# Changing a minibinder against a DUF1653 protein, one residue at a time

Our target is a bacterial DUF1653 domain-containing protein: MENRIFHPGDIVRHFKRERLTEGEKRTNRYLYQIVGPAVHSETREPLMVYQALYGDFGLYVRPYAMFCSEVDHKKYPDVKQKYRFEKV

Our starting minibinder has 74 residues: DPNDDSVTIFATLFNAGPGRYILTIRFDYKNPKKENVADIYKIDSPEELDEKLKLLEEIKEKYKGQPFYLRVVN

Predicted structure:
């Protein structure tokens, strides 16, 4: 699906944004901007690099497959979002 | 100084396809009591691009003397 192809600059939401209050949803909490894919220089693991659009604007990295993975709905049964990160 | 308005501004214009862009403007305040802000604009036309370029000029002038960084990503 086109919604699962990530390009630099794309804005994505983490599934925990769904659990915010209406007031908190007026902020950028749990919104991130894609920097792009990367490769771990030692292990060669594919990674996704992204930047928080809230707080300290932190730069984060996580295994590419984990970035693309589905929400564990057994652990978070109240969450309707299918994927951990979805394009906004 | 609790009234310190010192800020660093990061403007990034991402190419999002033919005639389309995403502009992110981050306001990174030195004062920990001030909340950092990111304004996000999806630009879908040349007219919108012109408007946002004028907005960037206005921001640069409004915050004259503060660090202002502009980056274009293709």
């Amino acid at each position: 699906m086109e919604n699962r192809i990530f390009h630099p600059g794309d804005i994505v939401r983490h599934f925990k944004r769904e659990r915010l209050t209406e007031g908190e949803k007026r902020t950028n909490r749990y919104l991130y901007q894609i920097v792009g894919p990367a490769v771990h220089s030692e292990t060669r693991e594919p990674l996704m690099v992204y930047q928080a659009l809230y707080g300290d604007f932190g730069l984060y990295v996580r295994p590419y497959a984990m970035f693309c993975s589905e929400v564990d709905h057994k652990k978070y049964p109240d969450v309707k979002q299918k994927y951990r990160f979805e394009k906004v | 100084d609790p009234n310190d308005d010192s800020v660093t501004i990061f403007a990034t214009l991402f190419n999002a396809g033919p005639g389309r862009y995403i502009l992110t403007i981050r306001f990174d305040y030195k004062n920990p009591k001030k909340e950092n802000v990111a304004d996000i604009y999806k630009i879908d036309s040349p007219e919108e691009l012109d408007e946002k370029l004028k907005l960037l000029e206005e921001i640069k002038e409004k915050y004259k003397g503060q660090p202002f960084y502009l980056r274009v990503v293709n």

Let's begin with the site, where the binder lays three strands against the target's strands and loops. Binder Phe14 rests on target Pro8, Gly9 and Gln33, while binder Ala38 and Ile40 cover a hydrophobic patch formed by target Ile11, Leu53 and Phe57. Binder Arg26, Asp28 and Asn36 also gather around Phe57. Among the polar contacts, binder Thr24 hydrogen-bonds to target Gln33, and binder Lys42 to the backbone of target Val88.

Every structure and outcome here is computed, with nothing measured at the bench. Each mutant carries one change to the binder and is compared with the parent, the best design so far.

## 1. R26I

Once R26I is in the sequence, predicted affinity is lower. In the parent, Arg26 on the second strand hydrogen-bonds to target Gln51 and lies against Phe57. Isoleucine is shorter and cannot make that bond, but the mutant has no reliable placement on the target, so the cause is uncertain.

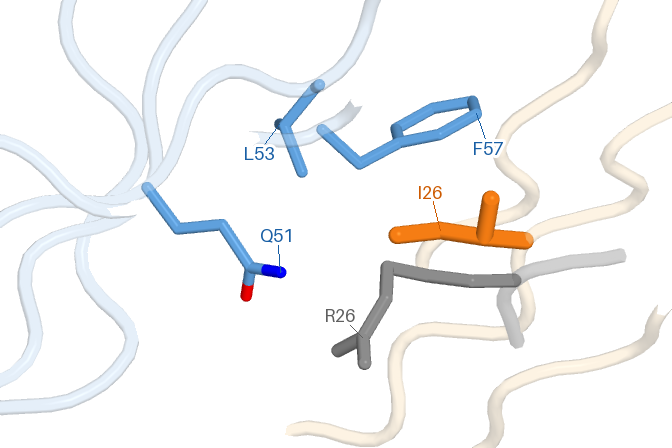
R26I, with the old side chain in gray, the new one in orange, and target Gln51, Leu53 and Phe57 in blue. The close-ups each come from a single predicted structure, whose polar contacts are dashed; the discussion ignores those that don't recur across predictions.

## 2. I40S

Modelled binding for I40S seems weaker than for the parent. Ile40, on the binder's third strand, nestles against target Ile11 and Leu53. We get no dependable pose with serine, which is probably too small and polar to cover those hydrophobic side chains.

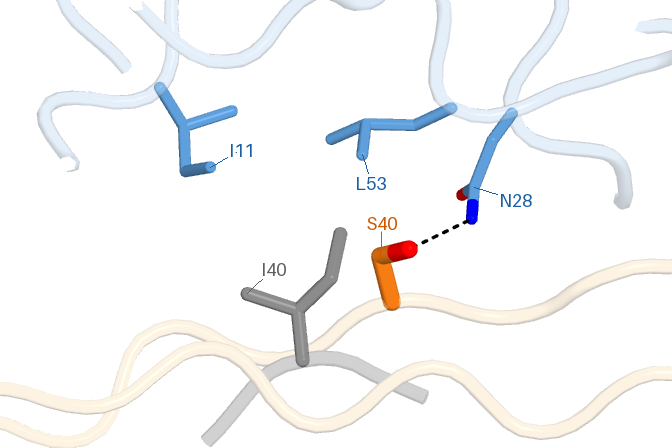
I40S beside target Ile11, Asn28 and Leu53.

## 3. A38E

For A38E, the computed effect on binding is unfavorable. Binder Ala38, also on the third strand, sits against target Leu53 and Phe57 while its backbone hydrogen-bonds to target Asn28. The mutant's position is unresolved; glutamate plausibly brings too much bulk and charge to a close, nonpolar contact.

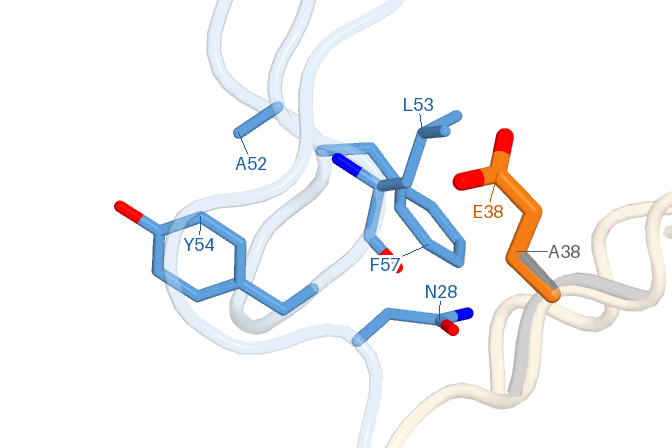
A38E laid onto the parent's pose, near target Asn28, Leu53 and Phe57.

## 4. I40T

The I40T mutant is predicted to engage the target less strongly than the parent does. Threonine branches as isoleucine does, yet yields no trustworthy pose. Taken with serine, this suggests that target Ile11 and Leu53 need a larger nonpolar partner.

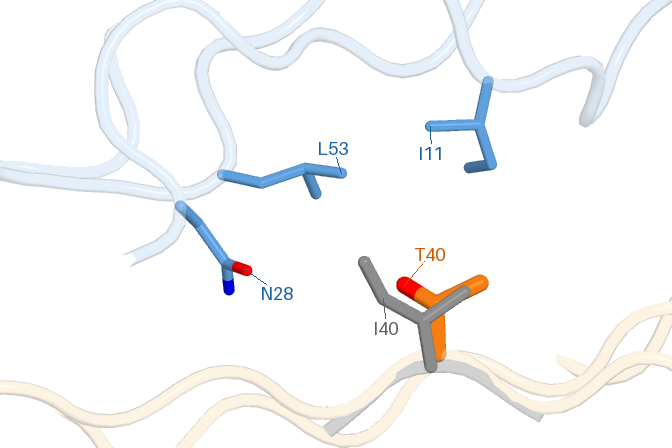
I40T laid onto the parent's pose, near target Ile11, Asn28 and Leu53.

## 5. N36H

With N36H in place, we expect lower affinity. From a binder loop, Asn36 hydrogen-bonds to the backbone of target Gly55 and leans on Phe57. Histidine can form hydrogen bonds too, but its ring may not fit where the small amide does. The mutant's pose is too uncertain to check.

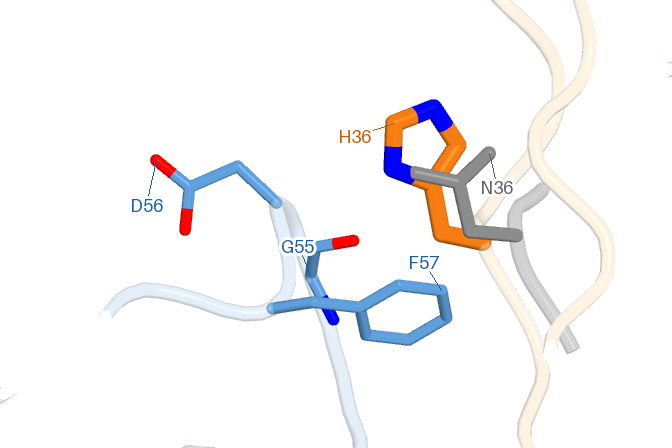
N36H beside target Gly55, Asp56 and Phe57.

## 6. V37Q

Predicted binding strength for V37Q looks higher than for the parent, so we carry this change forward. At this position on the binder's third strand, valine and glutamine both only graze target Phe57. The contacts don't explain the gain.

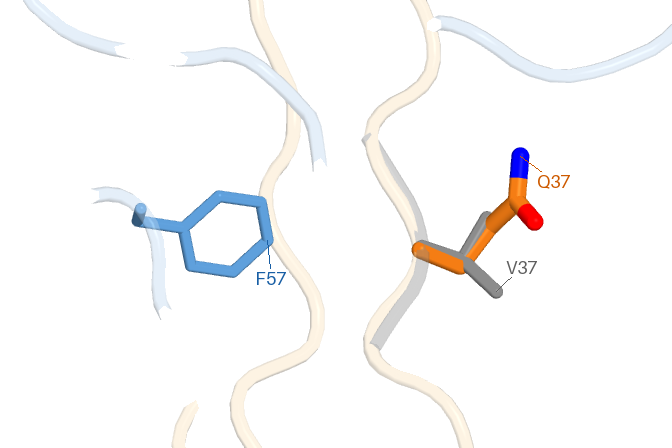
V37Q near target Phe57.

## 7. A16Q

The modelled effect of A16Q on binding is strongly favorable. Ala16, on the binder's first strand, has no lasting contact with the target. Glutamine reaches across and hydrogen-bonds to both target Asp10 and the backbone of Pro8. Its length and amide tip apparently recruit polar partners that a methyl group cannot use. Gln16 joins Gln37 in the parent.

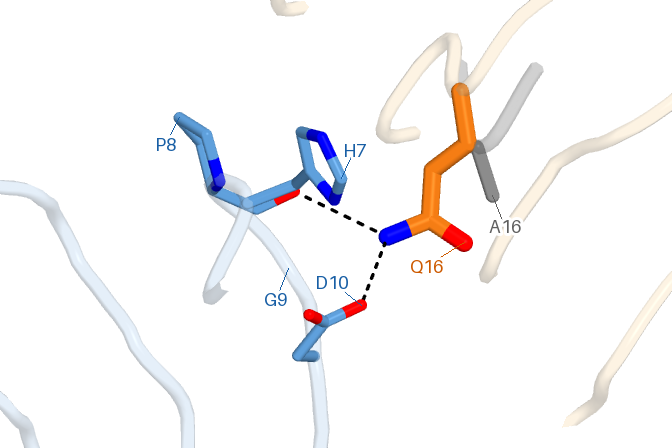
A16Q beside target His7, Pro8, Gly9 and Asp10.

## 8. F14I

The F14I mutant holds the target far less strongly than the parent in the prediction. On the binder's first strand, Phe14 spans target Pro8, Gly9 and Gln33; isoleucine keeps only Gly9. Binder Gln16 also loses its hydrogen bonds, and binder Ile40 leaves target Ile11, which binder Ile22 now touches. Glycine leaves the backbone exposed, and a flat ring may cover that surface in a way that steadies the neighboring contacts.

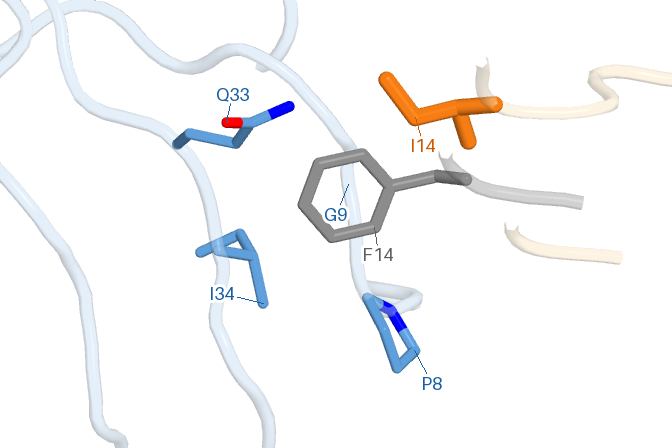
F14I beside target Pro8, Gly9, Gln33 and Ile34.

## 9. N36I

Once we introduce N36I, computed affinity falls steeply. Isoleucine's side chain cannot replace asparagine's hydrogen bond to the backbone of target Gly55, and no convincing pose emerges. Recall that histidine also loses here: this binder loop seems to need a side chain both compact and polar.

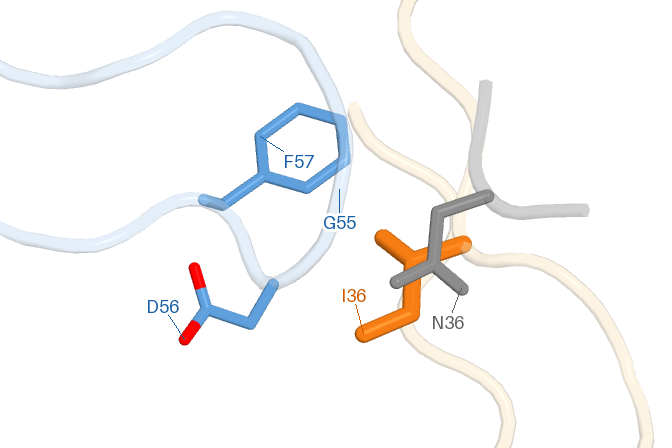
N36I beside target Gly55, Asp56 and Phe57.

## 10. D28K

Binding for D28K appears stronger than for the parent in the model. Aspartate and lysine, on the binder's second strand, both lie against target Phe57, so the contacts alone don't tell us why. Lysine's longer chain may suit the ring, or its positive charge may suit nearby target Asp56, though no salt bridge is seen. We keep Lys28 alongside Gln16 and Gln37.

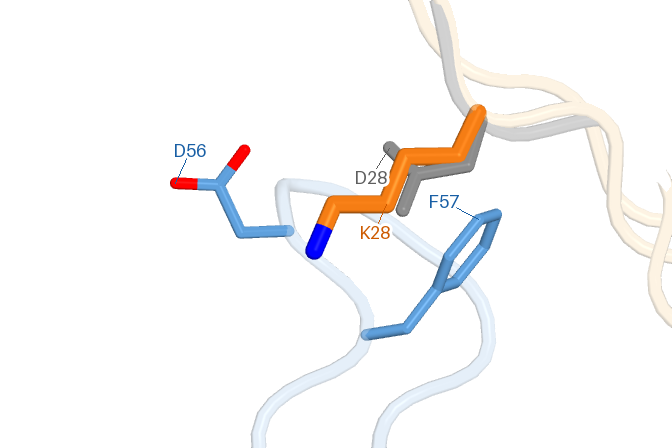
D28K beside target Asp56 and Phe57.

## 11. R26A

R26A has an unfavorable predicted effect on binding. In the current parent, Arg26 still touches target Phe57 but no longer hydrogen-bonds to Gln51. Alanine touches Phe57 as well, so the loss may reflect its smaller surface or missing charge.

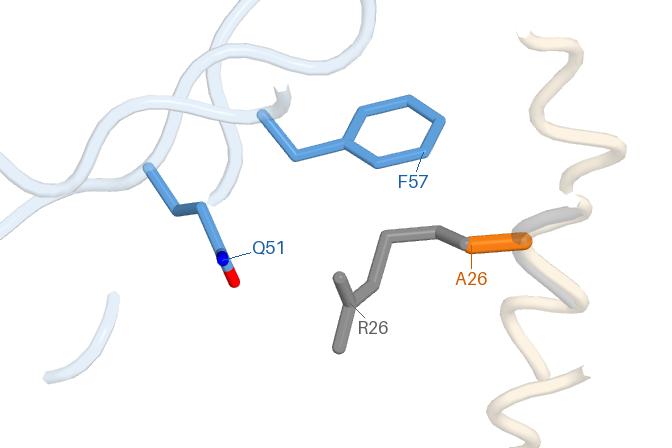
R26A beside target Gln51 and Phe57.

## 12. A38E

Made in the current parent, the A38E mutant is expected to engage the target far less strongly. Alanine's fit against target Leu53 and Phe57, with its backbone bond to Asn28, again gives way to an unsettled pose. Gains elsewhere evidently do not make glutamate tolerable here.

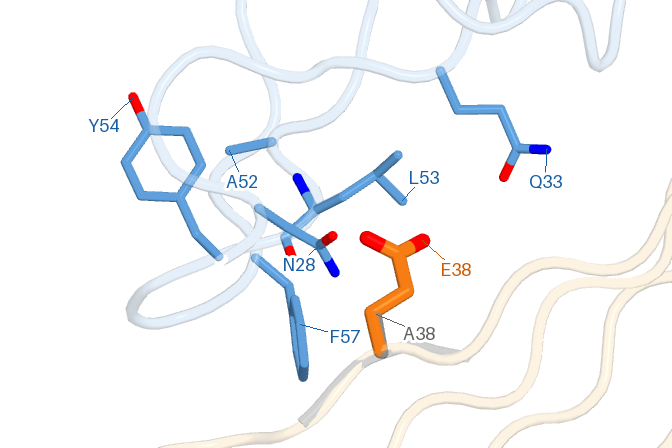
A38E laid onto the parent's pose, near target Asn28, Gln33, Leu53 and Phe57.

## 13. Q16G

With Q16G in the sequence, predicted affinity is much lower. The hydrogen bonds to target Pro8 and Asp10 vanish, and glycine makes no persistent contact, although binder Ile22 now meets target Gly9. This mirrors A16Q and supports the idea that glutamine's bonds matter. Glycine may also loosen the strand.

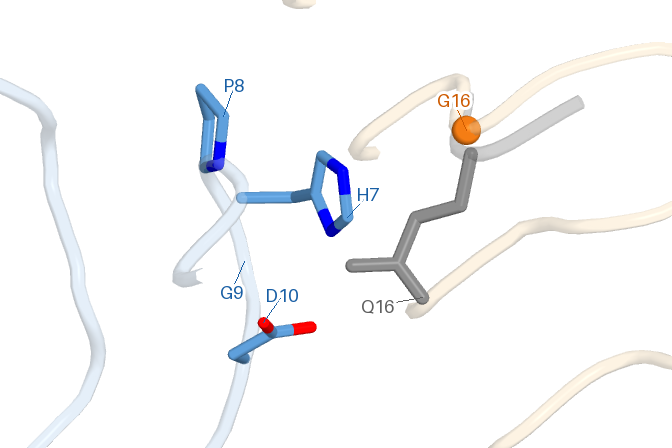
Q16G beside target His7, Pro8, Gly9 and Asp10.

## 14. R26K

Computed binding strength for R26K seems about level with the parent's, and we retain arginine. Both side chains rest against target Phe57. Both are also long, flexible and positively charged, which may be what alanine and isoleucine lack here.

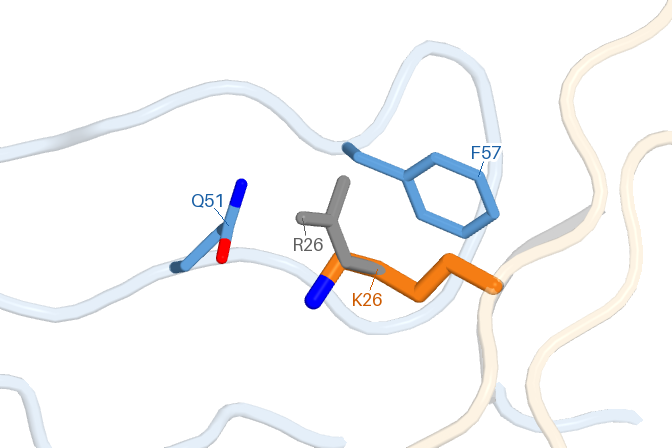
R26K beside target Gln51 and Phe57.

## 15. A38L

For A38L, the modelled effect on binding is strongly unfavorable. Leucine still contacts target Leu53 and Phe57, but the backbone bond to target Asn28 is gone. Binder Ile40 loses target Ile11 and Leu53, and binder Lys28 loses Phe57. New contacts, from binder Ile22 to target Gly9 and binder Arg26 to target Gln51, don't compensate. Since leucine is uncharged, bulk is the likely problem it shares with glutamate.

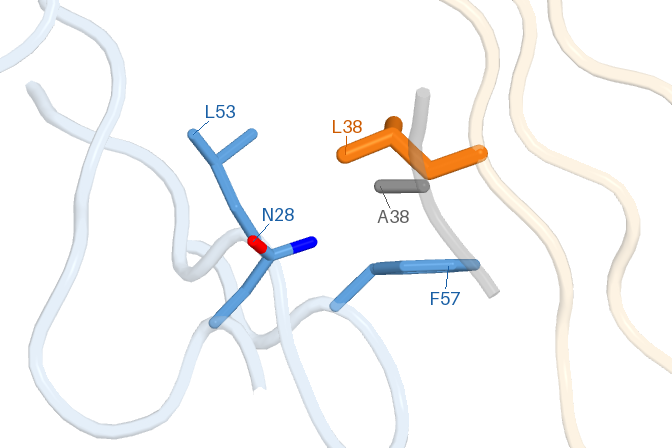
A38L beside target Asn28, Leu53 and Phe57.

## 16. F27Y

The F27Y mutant is predicted to engage the target about as strongly as the parent. Either ring, on the binder's second strand, merely brushes target Phe57, and the added hydroxyl finds no target partner. We keep phenylalanine.

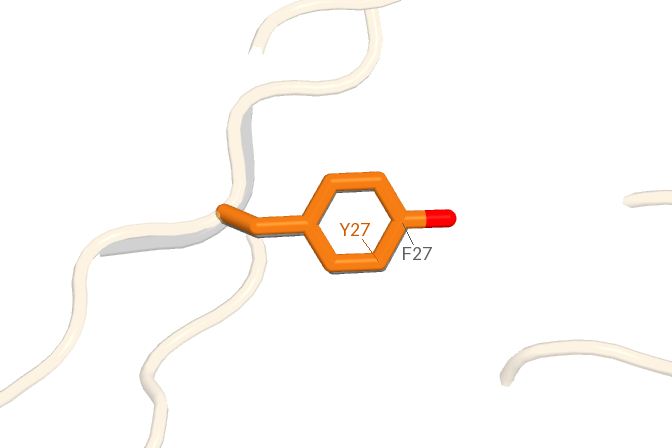
F27Y, with no target residue close enough to be drawn.

## 17. E47K

Once E47K is in place, expected affinity is essentially unchanged. This position is on the binder's first helix, where neither residue makes steady contact with the target. That probably explains why reversing the charge does so little, and the parent stays as it is.

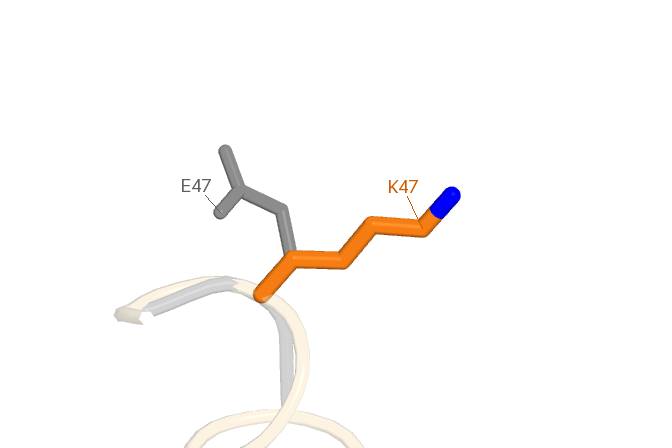
E47K, with no target residue near enough to show.

## 18. F14L

Predicted binding for F14L looks far weaker than for the parent. Leucine keeps target Pro8 and Gly9 but misses Gln33. Elsewhere, binder Lys28 loses target Phe57, while binder Ile22 gains Gly9. Gln16's bonds survive this time, so the two substitutions at binder position 14 suggest that the broad aromatic ring matters in itself.

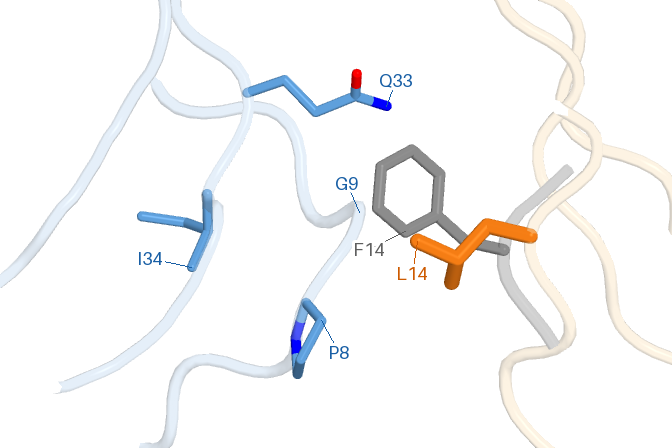
F14L beside target Pro8, Gly9, Gln33 and Ile34.

## 19. R26Y

The computed effect of R26Y on binding is unfavorable. Where arginine contacts only target Phe57, tyrosine hydrogen-bonds to target Gln33 and Gln51 and presses against Gln51, Leu53 and Phe57. Those richer contacts don't explain the loss. A preference for a flexible, positive side chain would, however, fit every mutant at this position.

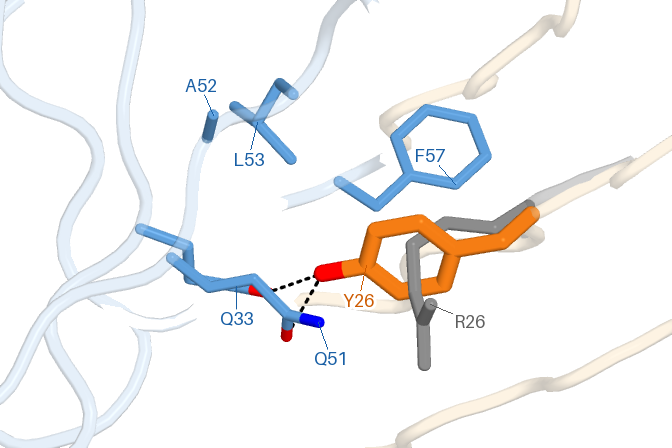
R26Y beside target Gln33, Gln51, Leu53 and Phe57.

## What this target wants from a binder

Our best design carries V37Q, A16Q and D28K, and is predicted to bind far better than the start, with a confidently modelled interface.

Here is its sequence: DPNDDSVTIFATLFNQGPGRYILTIRFKYKNPKKENQADIYKIDSPEELDEKLKLLEEIKEKYKGQPFYLRVVN

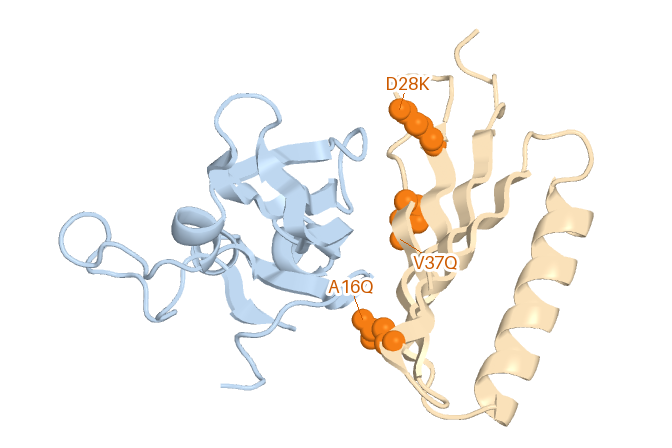
The whole final complex, with the target in pale blue, the binder in pale orange, and the side chains from A16Q, D28K and V37Q as orange spheres.

Around target Pro8 to Asp10, the predictions favor an aromatic ring at binder position 14 and glutamine's long, hydrogen-bonding side chain at 16. Over target Ile11, Leu53 and Phe57, they favor a tiny alanine at binder position 38, whose backbone can then reach target Asn28, and a hydrophobic isoleucine at 40.

Around target Phe57, they favor long, positive side chains, with arginine or lysine at binder position 26 and lysine at 28, plus a compact asparagine at 36 to bond with target Gly55. Binder Gln37 helps for reasons we can't see. Binder Thr24 and Lys42 keep their hydrogen bonds, though no mutant tests them.

The predictions argue against aliphatic replacements at binder position 14, very short side chains at 16, loss of charge at 26, histidine or isoleucine at 36, added bulk at 38, and small polar residues at 40.